# Fitting a helical minibinder to DsrE

## The target surface

The binder covers a largely nonpolar helix on DsrE, a putative bacterial sulfurtransferase, along with neighboring strands and loops that expose polar side chains and backbone groups.

Target sequence: MKFALQINEGPYQHQASDSAYQFAKAALEKGHEIFRVFFYHDGVNNSTRLTTPPQDDRHIVNRWAELAEQYELDMVVCVAAAQRRGIVDEGEASRNGKDATNIHPKFRISGLGQLVEAAIQADRLVVFGD

Starting binder, 67 residues: MREERRERIERLRQRFIELVDEGKITDERLITRFIRMLVRLFRAVDDDDDDDADELEREFRELLDRV

Folding the sequences together gives this model.
Amino acid sequence: MKFALQINEGPYQHQASDSAYQFAKAALEKGHEIFRVFFYHDGVNNSTRLTTPPQDDRHIVNRWAELAEQYELDMVVCVAAAQRRGIVDEGEASRNGKDATNIHPKFRISGLGQLVEAAIQADRLVVFGD
Amino acid sequence: MREERRERIERLRQRFIELVDEGKITDERLITRFIRMLVRLFRAVDDDDDDDADELEREFRELLDRV
């Protein structure tokens, strides 16, 4: 089965990001496909490389990056949500006059069309978080 | 008929994306609701479920008109 995942919550507010990661890992291990993982709303906060988890040896951003490396996942961060929440790549820094970047290299910033495409082309859209 | 309905639904998809890009739909939860409706709509068309497709299309247009 081919999935599209939409992740709406950040790593520290609710368990949705961890639940999404566990779903993705299990689906891939069972031989399913993930067409795209799309981080939307507060979910864009799963893409910064600058957080330091206080008591967790596992960093959720690094977990997603490792999974993407192993399975060649397409991990997309919504450009509008990123702008509102301070997730910045080199292109956004240049366009918006920012003096730093914070996105992990395994994530790419793109528009809502990427989520819509994935939702239509996949067999299931699974949404994590409200 | 299925091809005509699918083309109509594709135009609705493009219209929705345009409205978001133009800043006329900004509520992120509402955007997610529209996306879920689009997925159901494309599935209803692919399944040849004309009653569901017609109802979902009407609901989508009504919600879009309230934006």

Binder helix 1 lays Arg13, Phe16, Ile17 and Val20 along the target helix, between Leu112 and Ile120. Binder helix 2 spans the site, from Glu28 beside target His41 to Arg43 beside target Asp123.

Every structure and every effect on binding here is computed, not measured. Each round mutates the incumbent, the best binder so far, and mutations carry forward only when predicted binding improves.

## The two ends of helix 2

In round 1, the R43Y variant is predicted to be less able to bind the target. Arg43 hydrogen-bonds to the backbone of target Asp123, whereas the tyrosine variant cannot be placed reliably. A rigid phenol may be unable to reach the backbone as the flexible arginine does. The starting design remains the incumbent.

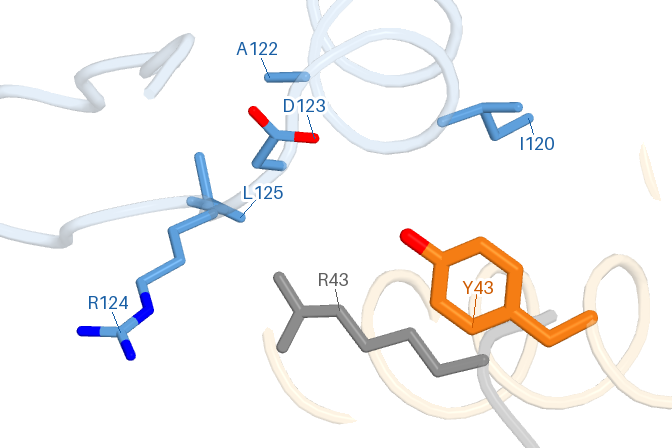
R43Y beside target Ala122, Asp123 and Arg124, with the old side chain gray, the new one orange and target residues blue. Each close-up shows one of several predicted models, with close polar atoms joined by dashes; the text goes by what most predictions agree on, which may be fewer bonds.

Round 2 concerns R13A, V20I and E28P: modelled binding worsens. In the incumbent, Arg13 lies against target Val116 and Ile120, and Val20 against target Leu112. Glu28 hydrogen-bonds to target His41 and forms salt bridges with target Arg84 and Arg85. The variant's position is uncertain, but alanine lacks arginine's reach and proline cannot pair charges, so either could contribute.

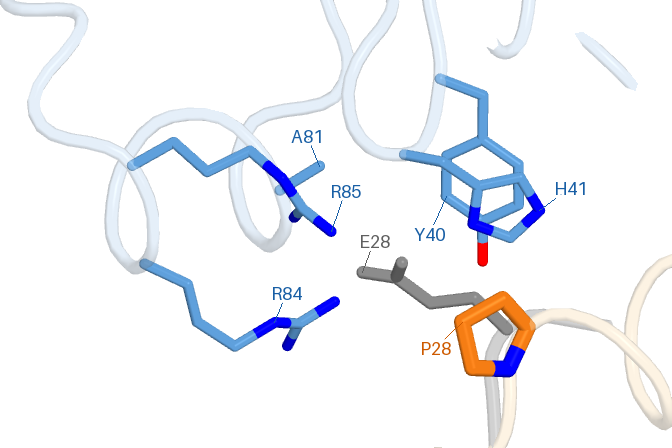
E28P near target His41, Arg84 and Arg85, with the variant laid onto the earlier pose.

Introduced in round 3, E28N, R29N and R43F give a lower predicted affinity. Asparagine removes the charge behind Glu28's salt bridges, and the phenylalanine ring cannot replace Arg43's hydrogen bond. Arg29 has no stable partner to lose. Without a dependable model of the complex, these remain possible causes.

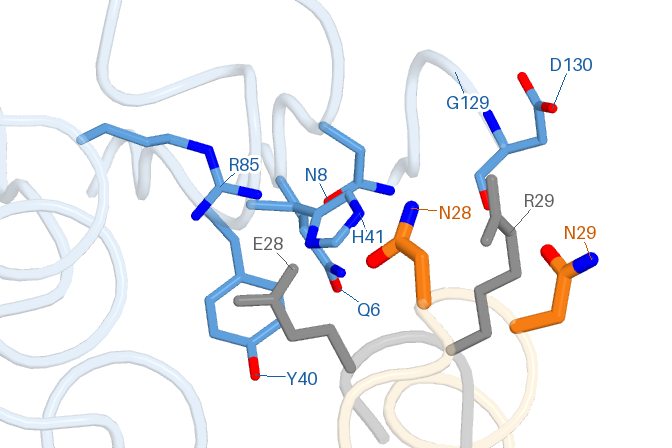
E28N and R29N near target Tyr40, His41, Arg85 and Asp130.

The round 4 variant, with F16L, E28D and R43Y, is expected to bind less well. Leucine shrinks the side chain resting on target Leu112, while aspartate keeps the charge facing target Arg84 and Arg85 but shortens its reach. The new contacts are unresolved, and R43Y, already unfavorable alone, might suffice to explain the result.

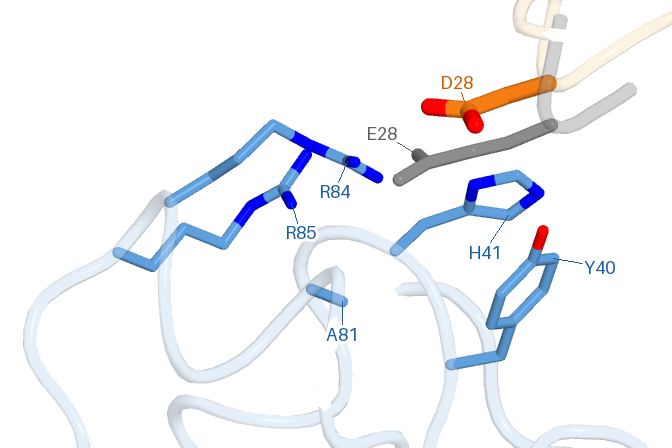
E28D beside target His41, Arg84 and Arg85.

Round 5 brings L38V, V39M and R43Q: computed binding weakens. Originally Leu38 grazes target Val116 and Val39 sits against target Ala119. Methionine could crowd that alanine, and valine favors a helix less than leucine does. Arg43 is also replaced again, and no trustworthy arrangement emerges to distinguish these explanations.

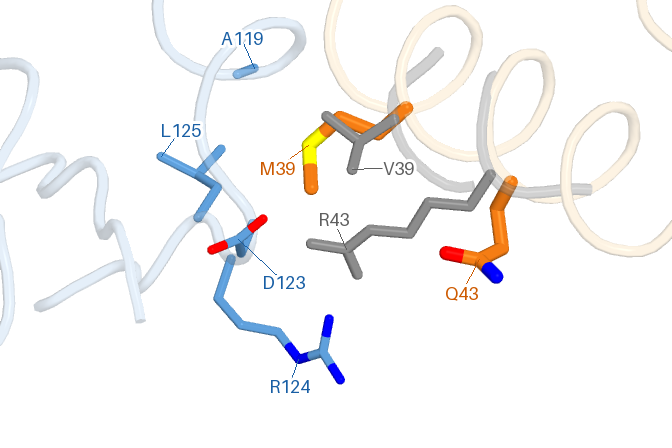
V39M and R43Q near target Ala119, Asp123 and Leu125.

## The contact faces of helices 1 and 2

In round 6, F16A, I17K and I31A compromise predicted affinity. The incumbent's Phe16 and Ile31 both meet target Leu112, with Ile31 also reaching target Tyr40, while Ile17 covers target Gly113 and Val116. The variant has no clear placement. Trimming large hydrophobic side chains and adding a charge probably makes a poor match for this nonpolar patch.

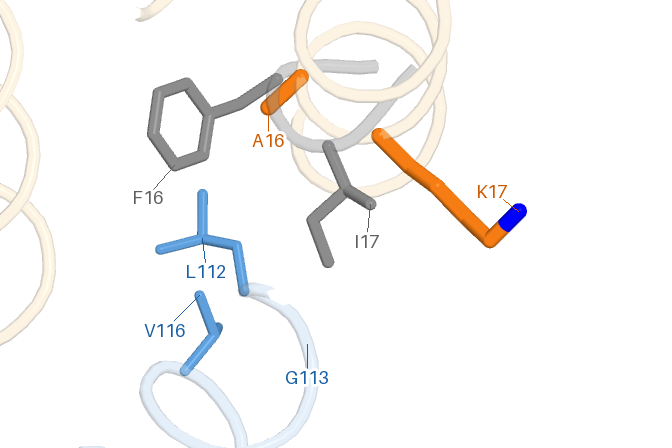
I17K and F16A near target Leu112, Gly113 and Val116, with the variant laid onto the earlier pose.

The T32L variant of round 7 is predicted to bind about as well as the incumbent. Thr32, on helix 2, hydrogen-bonds to target His41, which a leucine side chain cannot do. That bond may be dispensable, although the variant's uncertain position limits the inference. Threonine stays.

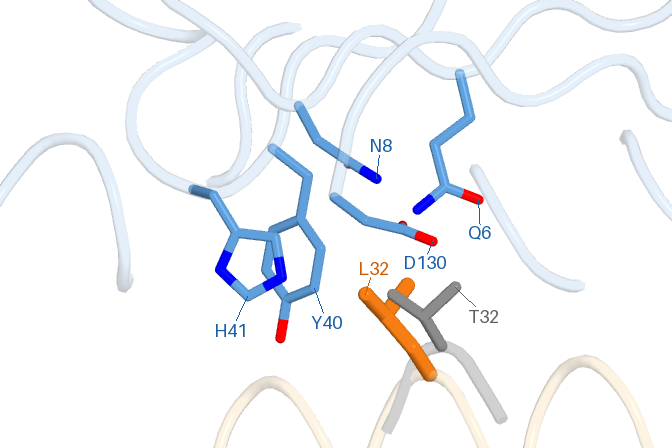
T32L among target Gln6, Asn8, Tyr40 and His41.

Round 8 tests I17L, R36K and F42I: modelled binding roughly holds. Leu17 keeps target Gly113 but exchanges target Val116 for Leu112. Lys36 settles against target Val127, which Arg36 only brushes, and Ile42 meets target Ile120 as Phe42 does. Each mutation preserves the side chain's general character, which may explain the tie. None is kept.

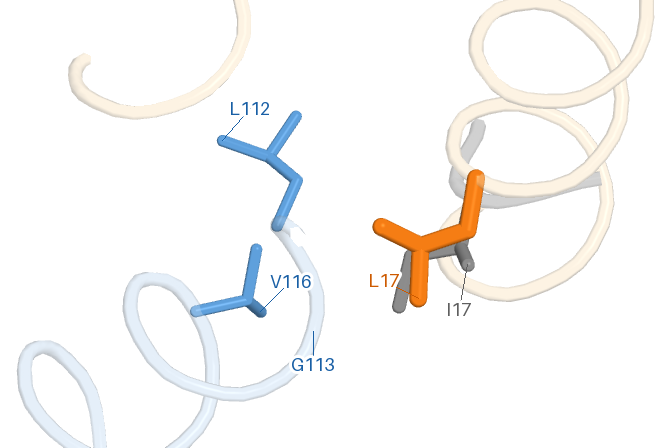
I17L beside target Leu112, Gly113 and Val116.

## From target Tyr40 to Ile120

Made together in round 9, I31R, R36Y and F42E reduce the expected affinity. Charges replace the hydrophobic groups facing target Tyr40, Leu112 and Ile120, and a ring replaces the arginine near target Val127. The complex cannot be modelled with confidence, but stripping water from charged groups to bury them is a plausible cost.

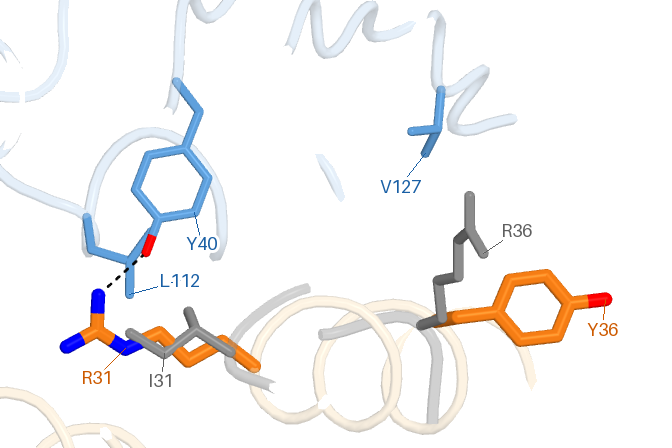
I31R and R36Y near target Tyr40, Leu112 and Val127.

In round 10, E28L is predicted to leave the binder far better able to bind. Glu28's hydrogen bond to target His41 and its salt bridges disappear, and Leu28 nestles among target Asn8, Tyr40, His41 and Asp130. Despite its polar surroundings, this spot seems to reward a compact hydrophobic group against the target's rings more than it rewards charge pairing.

Contacts also shift along helix 2. Arg36 and Arg43 gain hydrogen bonds to the backbones of target Leu125 and Ala122, respectively, and Val39 reaches target Ile120, while Ile31 and Ile35 leave target Leu112. This variant becomes the incumbent.

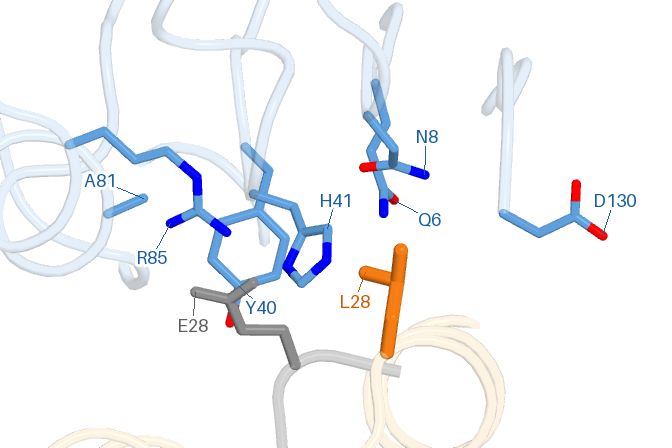
E28L among target Asn8, Tyr40, His41, Arg85 and Asp130.

Round 11 concerns I35F: computed binding worsens sharply. Ile35 sits midway along helix 2 against target Leu115, and with phenylalanine there the binder finds no convincing position. The ring is probably too large or the wrong shape for this central space.

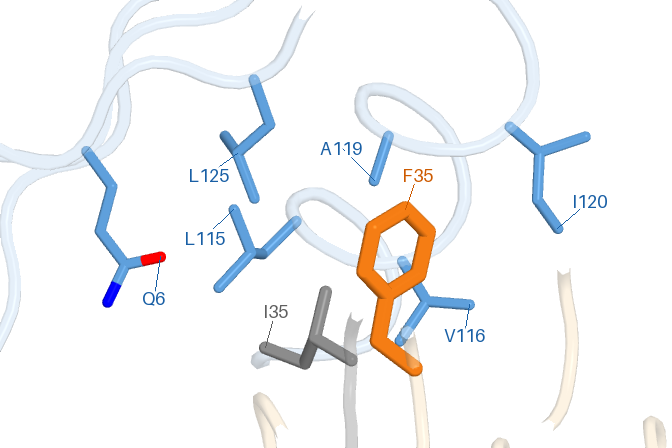
I35F near target Leu115, Val116 and Ala119.

## Around target Ala119 and Ile120

Introduced alone in round 12, R13A lowers predicted affinity. Arg13 lies across target Val116 and Ile120, whereas alanine makes no lasting contact. A new contact between binder Ile17 and target Leu112 does not compensate. Arginine has a hydrocarbon stem beneath its charged tip, and here it appears to serve as a packing residue.

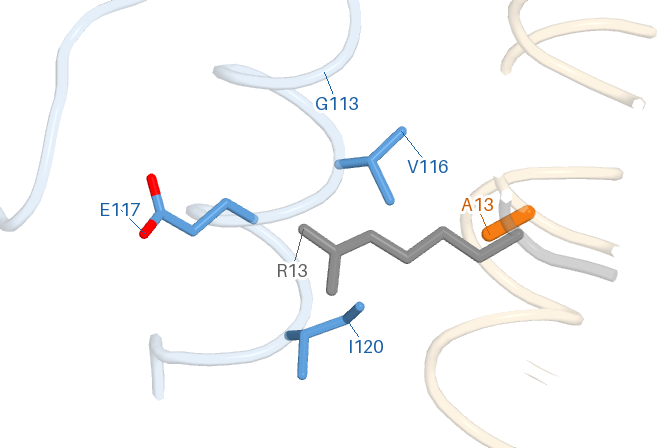
R13A beside target Val116, Glu117 and Ile120.

The round 13 variant, with D21E, R36Q and V39A, is expected to bind better. Glu21, on helix 1, just reaches target Leu112, where Asp21 has no regular contact. Gln36 gives up arginine's backbone hydrogen bond and only skims target Leu125 and Val127. Ala39 keeps target Ala119 but loses Ile120, while binder Thr32 gains target Val127. Smaller side chains may let helix 2 seat more comfortably, though the contacts alone do not explain the gain. All three mutations carry forward.

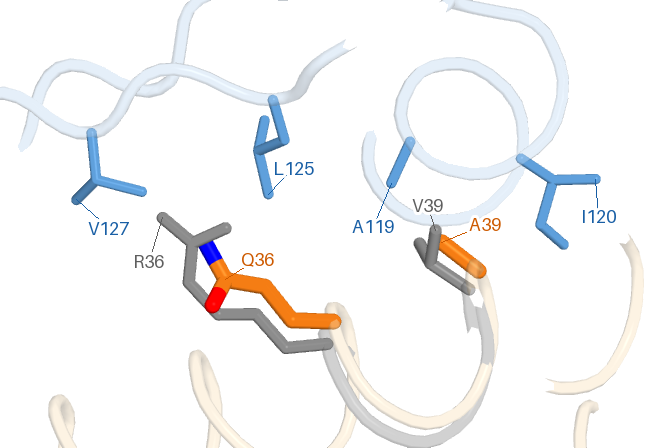
V39A and R36Q near target Ala119, Ile120, Leu125 and Val127.

Round 14 brings R13M, Q36R and A39S: modelled binding falls steeply. Met13 retains target Val116 but loses Ile120. Arg36 restores the bond to the backbone of target Leu125, and Ser39 adds one to that of target Ala119. Elsewhere, binder Phe16 loses target Val116 and binder Thr32 loses target Val127. The added hydrogen bonds, which must compete with water, apparently do not repay the lost packing.

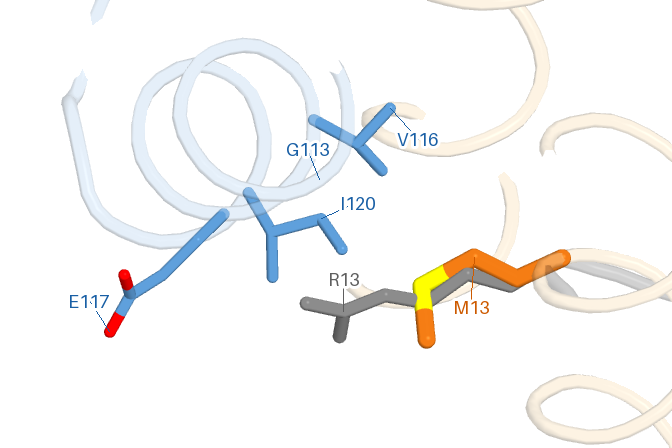
R13M beside target Val116, Glu117 and Ile120.

## Helix 2 and its flanks

In round 15, V20L, R29F and I35H give a much lower predicted affinity. The binder adopts a different pose, with residue 20 moving from target Leu112 to Gln22. Phe29 loses the salt bridge that Arg29 now makes with target Asp130. His35 leaves target Leu115 for Phe128 and a hydrogen bond to the target backbone at Gly129. A polar group at the center, or the missing charge pair, may destabilize the earlier arrangement.

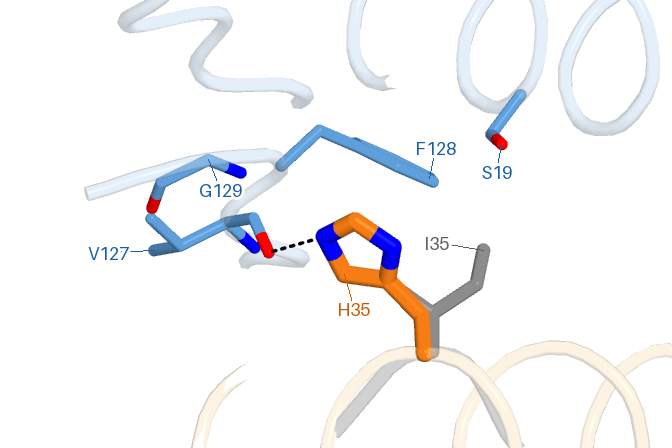
I35H near target Val127, Phe128 and Gly129, with the old binder laid onto the new pose.

The round 16 variant, with R40E, R43H and D52L, is predicted to bind more strongly. By now Arg43 only brushes target Ala122 and Asp123, whereas His43 hydrogen-bonds to the backbones of target Ile120 and Ala122. Binder Gln36 also settles against target Leu125. Neither position 40 nor position 52, on helix 3, makes a persistent target contact before or after. Histidine's compact polar ring plausibly suits the end of the target helix, but its effect is not isolated. All three mutations carry forward.

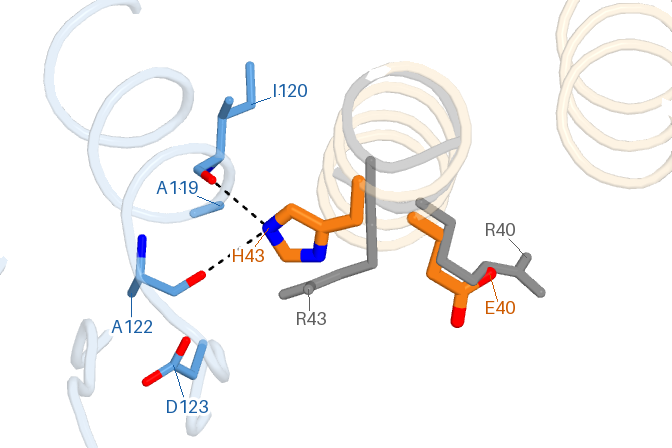
R43H and R40E with target Ile120, Ala122 and Asp123.

Round 17 tests R29H, I31F and T32H: computed binding becomes much weaker. In the incumbent, Arg29 pairs with target Asp130, Ile31 rests on target Tyr40, and Thr32 hydrogen-bonds to target Gln6 while touching target Val127. The variant's contacts cannot be assigned reliably. The new rings could crowd this stretch, and a mostly neutral histidine is a poor replacement in a salt bridge.

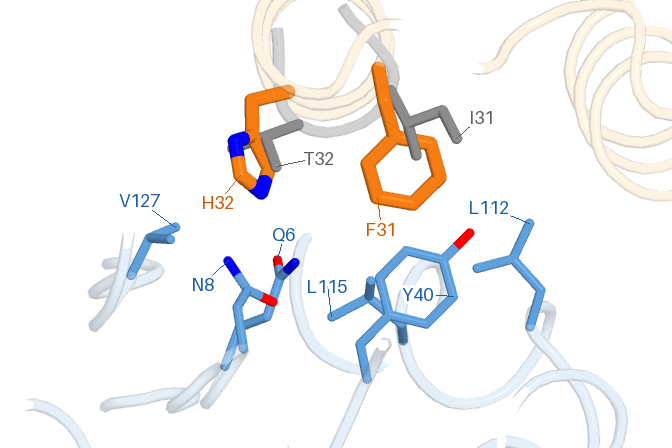
T32H and I31F near target Gln6, Tyr40 and Val127.

Introduced in round 18, R13M, V20G and T26P severely compromise expected affinity. Met13 again misses target Ile120, Gly20 scarcely reaches target Leu112, and binder Gln36 loses target Leu125. Loop position 26 stays clear of the target. Binder Phe16 and Ile17 gain target Leu112 and Gly113, respectively, and binder Glu21 bonds to the target Leu112 backbone, yet these do not compensate. Glycine may also loosen helix 1.

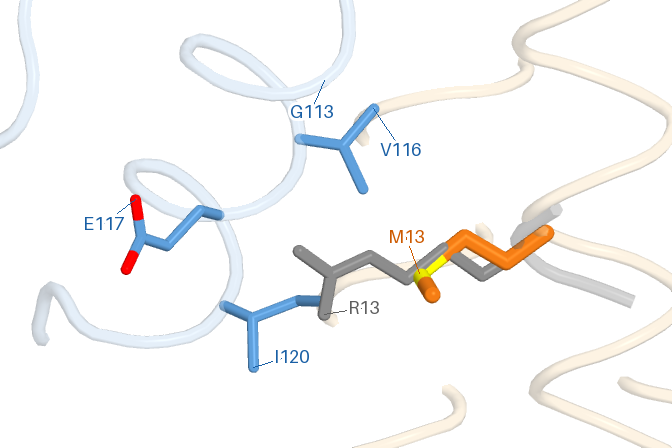
R13M with target Gly113, Val116 and Ile120.

The round 19 variant, with L28F, L38V and F42W, is predicted to be far less able to bind. Phe28 meets the same target residues as leucine, and Trp42 still touches target Ile120. Val38 now leans on that isoleucine too, and binder Ile31 regains target Leu112, while binder Gln36 loses target Leu125. These contacts do not explain so large a drop, although the bigger rings may fit less well.

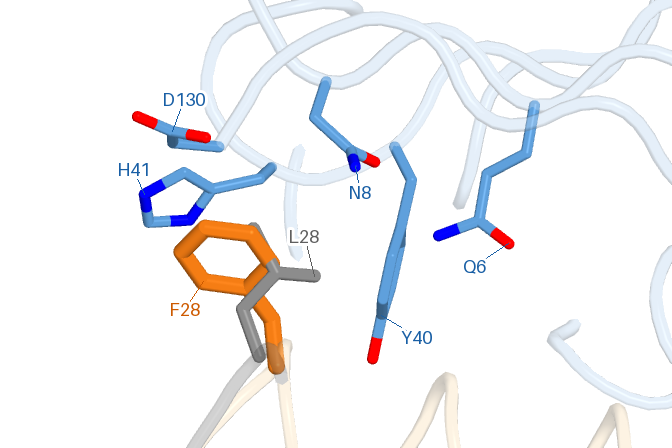
L28F among target Asn8, Tyr40, His41 and Asp130.

## The whole interface

The best design is the round 16 variant, which carries D21E, E28L, R36Q, V39A, R40E, R43H and D52L. Its interface is modelled with confidence, and it is predicted to bind far better than the start.

Final binder: MREERRERIERLRQRFIELVEEGKITDLRLITRFIQMLAELFHAVDDDDDDLADELEREFRELLDRV

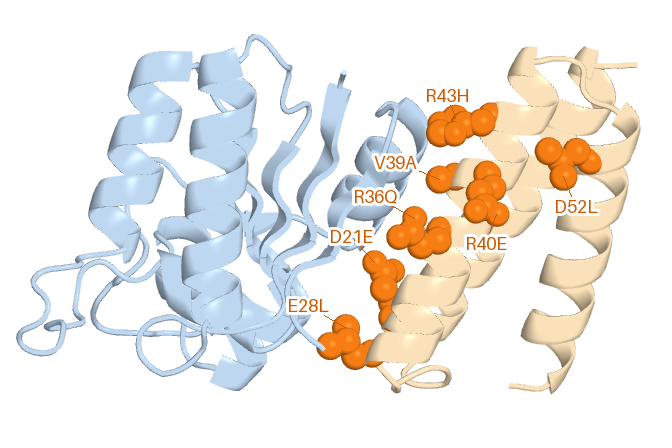
The final complex, with the target pale blue, the binder pale orange and side chains that differ from the start as orange spheres.

Most clearly, the predictions favor leucine at binder position 28, against target Asn8, Tyr40, His41 and Asp130. Single mutations also support isoleucine at 35, on target Leu115 and Val116, and a long arginine at 13, across target Val116 and Ile120. Hydrophobic binder residues at 16, 17, 20, 31 and 42 complete the cover of the target helix and target Tyr40.

The remaining preferences come from combined mutations and are less certain. They favor a small alanine at 39 opposite target Ala119, glutamine at 36 against target Leu125, and histidine at 43 bonding to the target backbone. The favored design also keeps Arg29 paired with target Asp130 and Thr32 bonded to target Gln6.

The predictions argue against a ring at 35 or truncation at 13 and, more tentatively, against larger rings at 28, 31 and 42 or charges at 17, 31 and 42. Overall, they favor side chains that fit this surface closely over simply adding hydrogen bonds or salt bridges.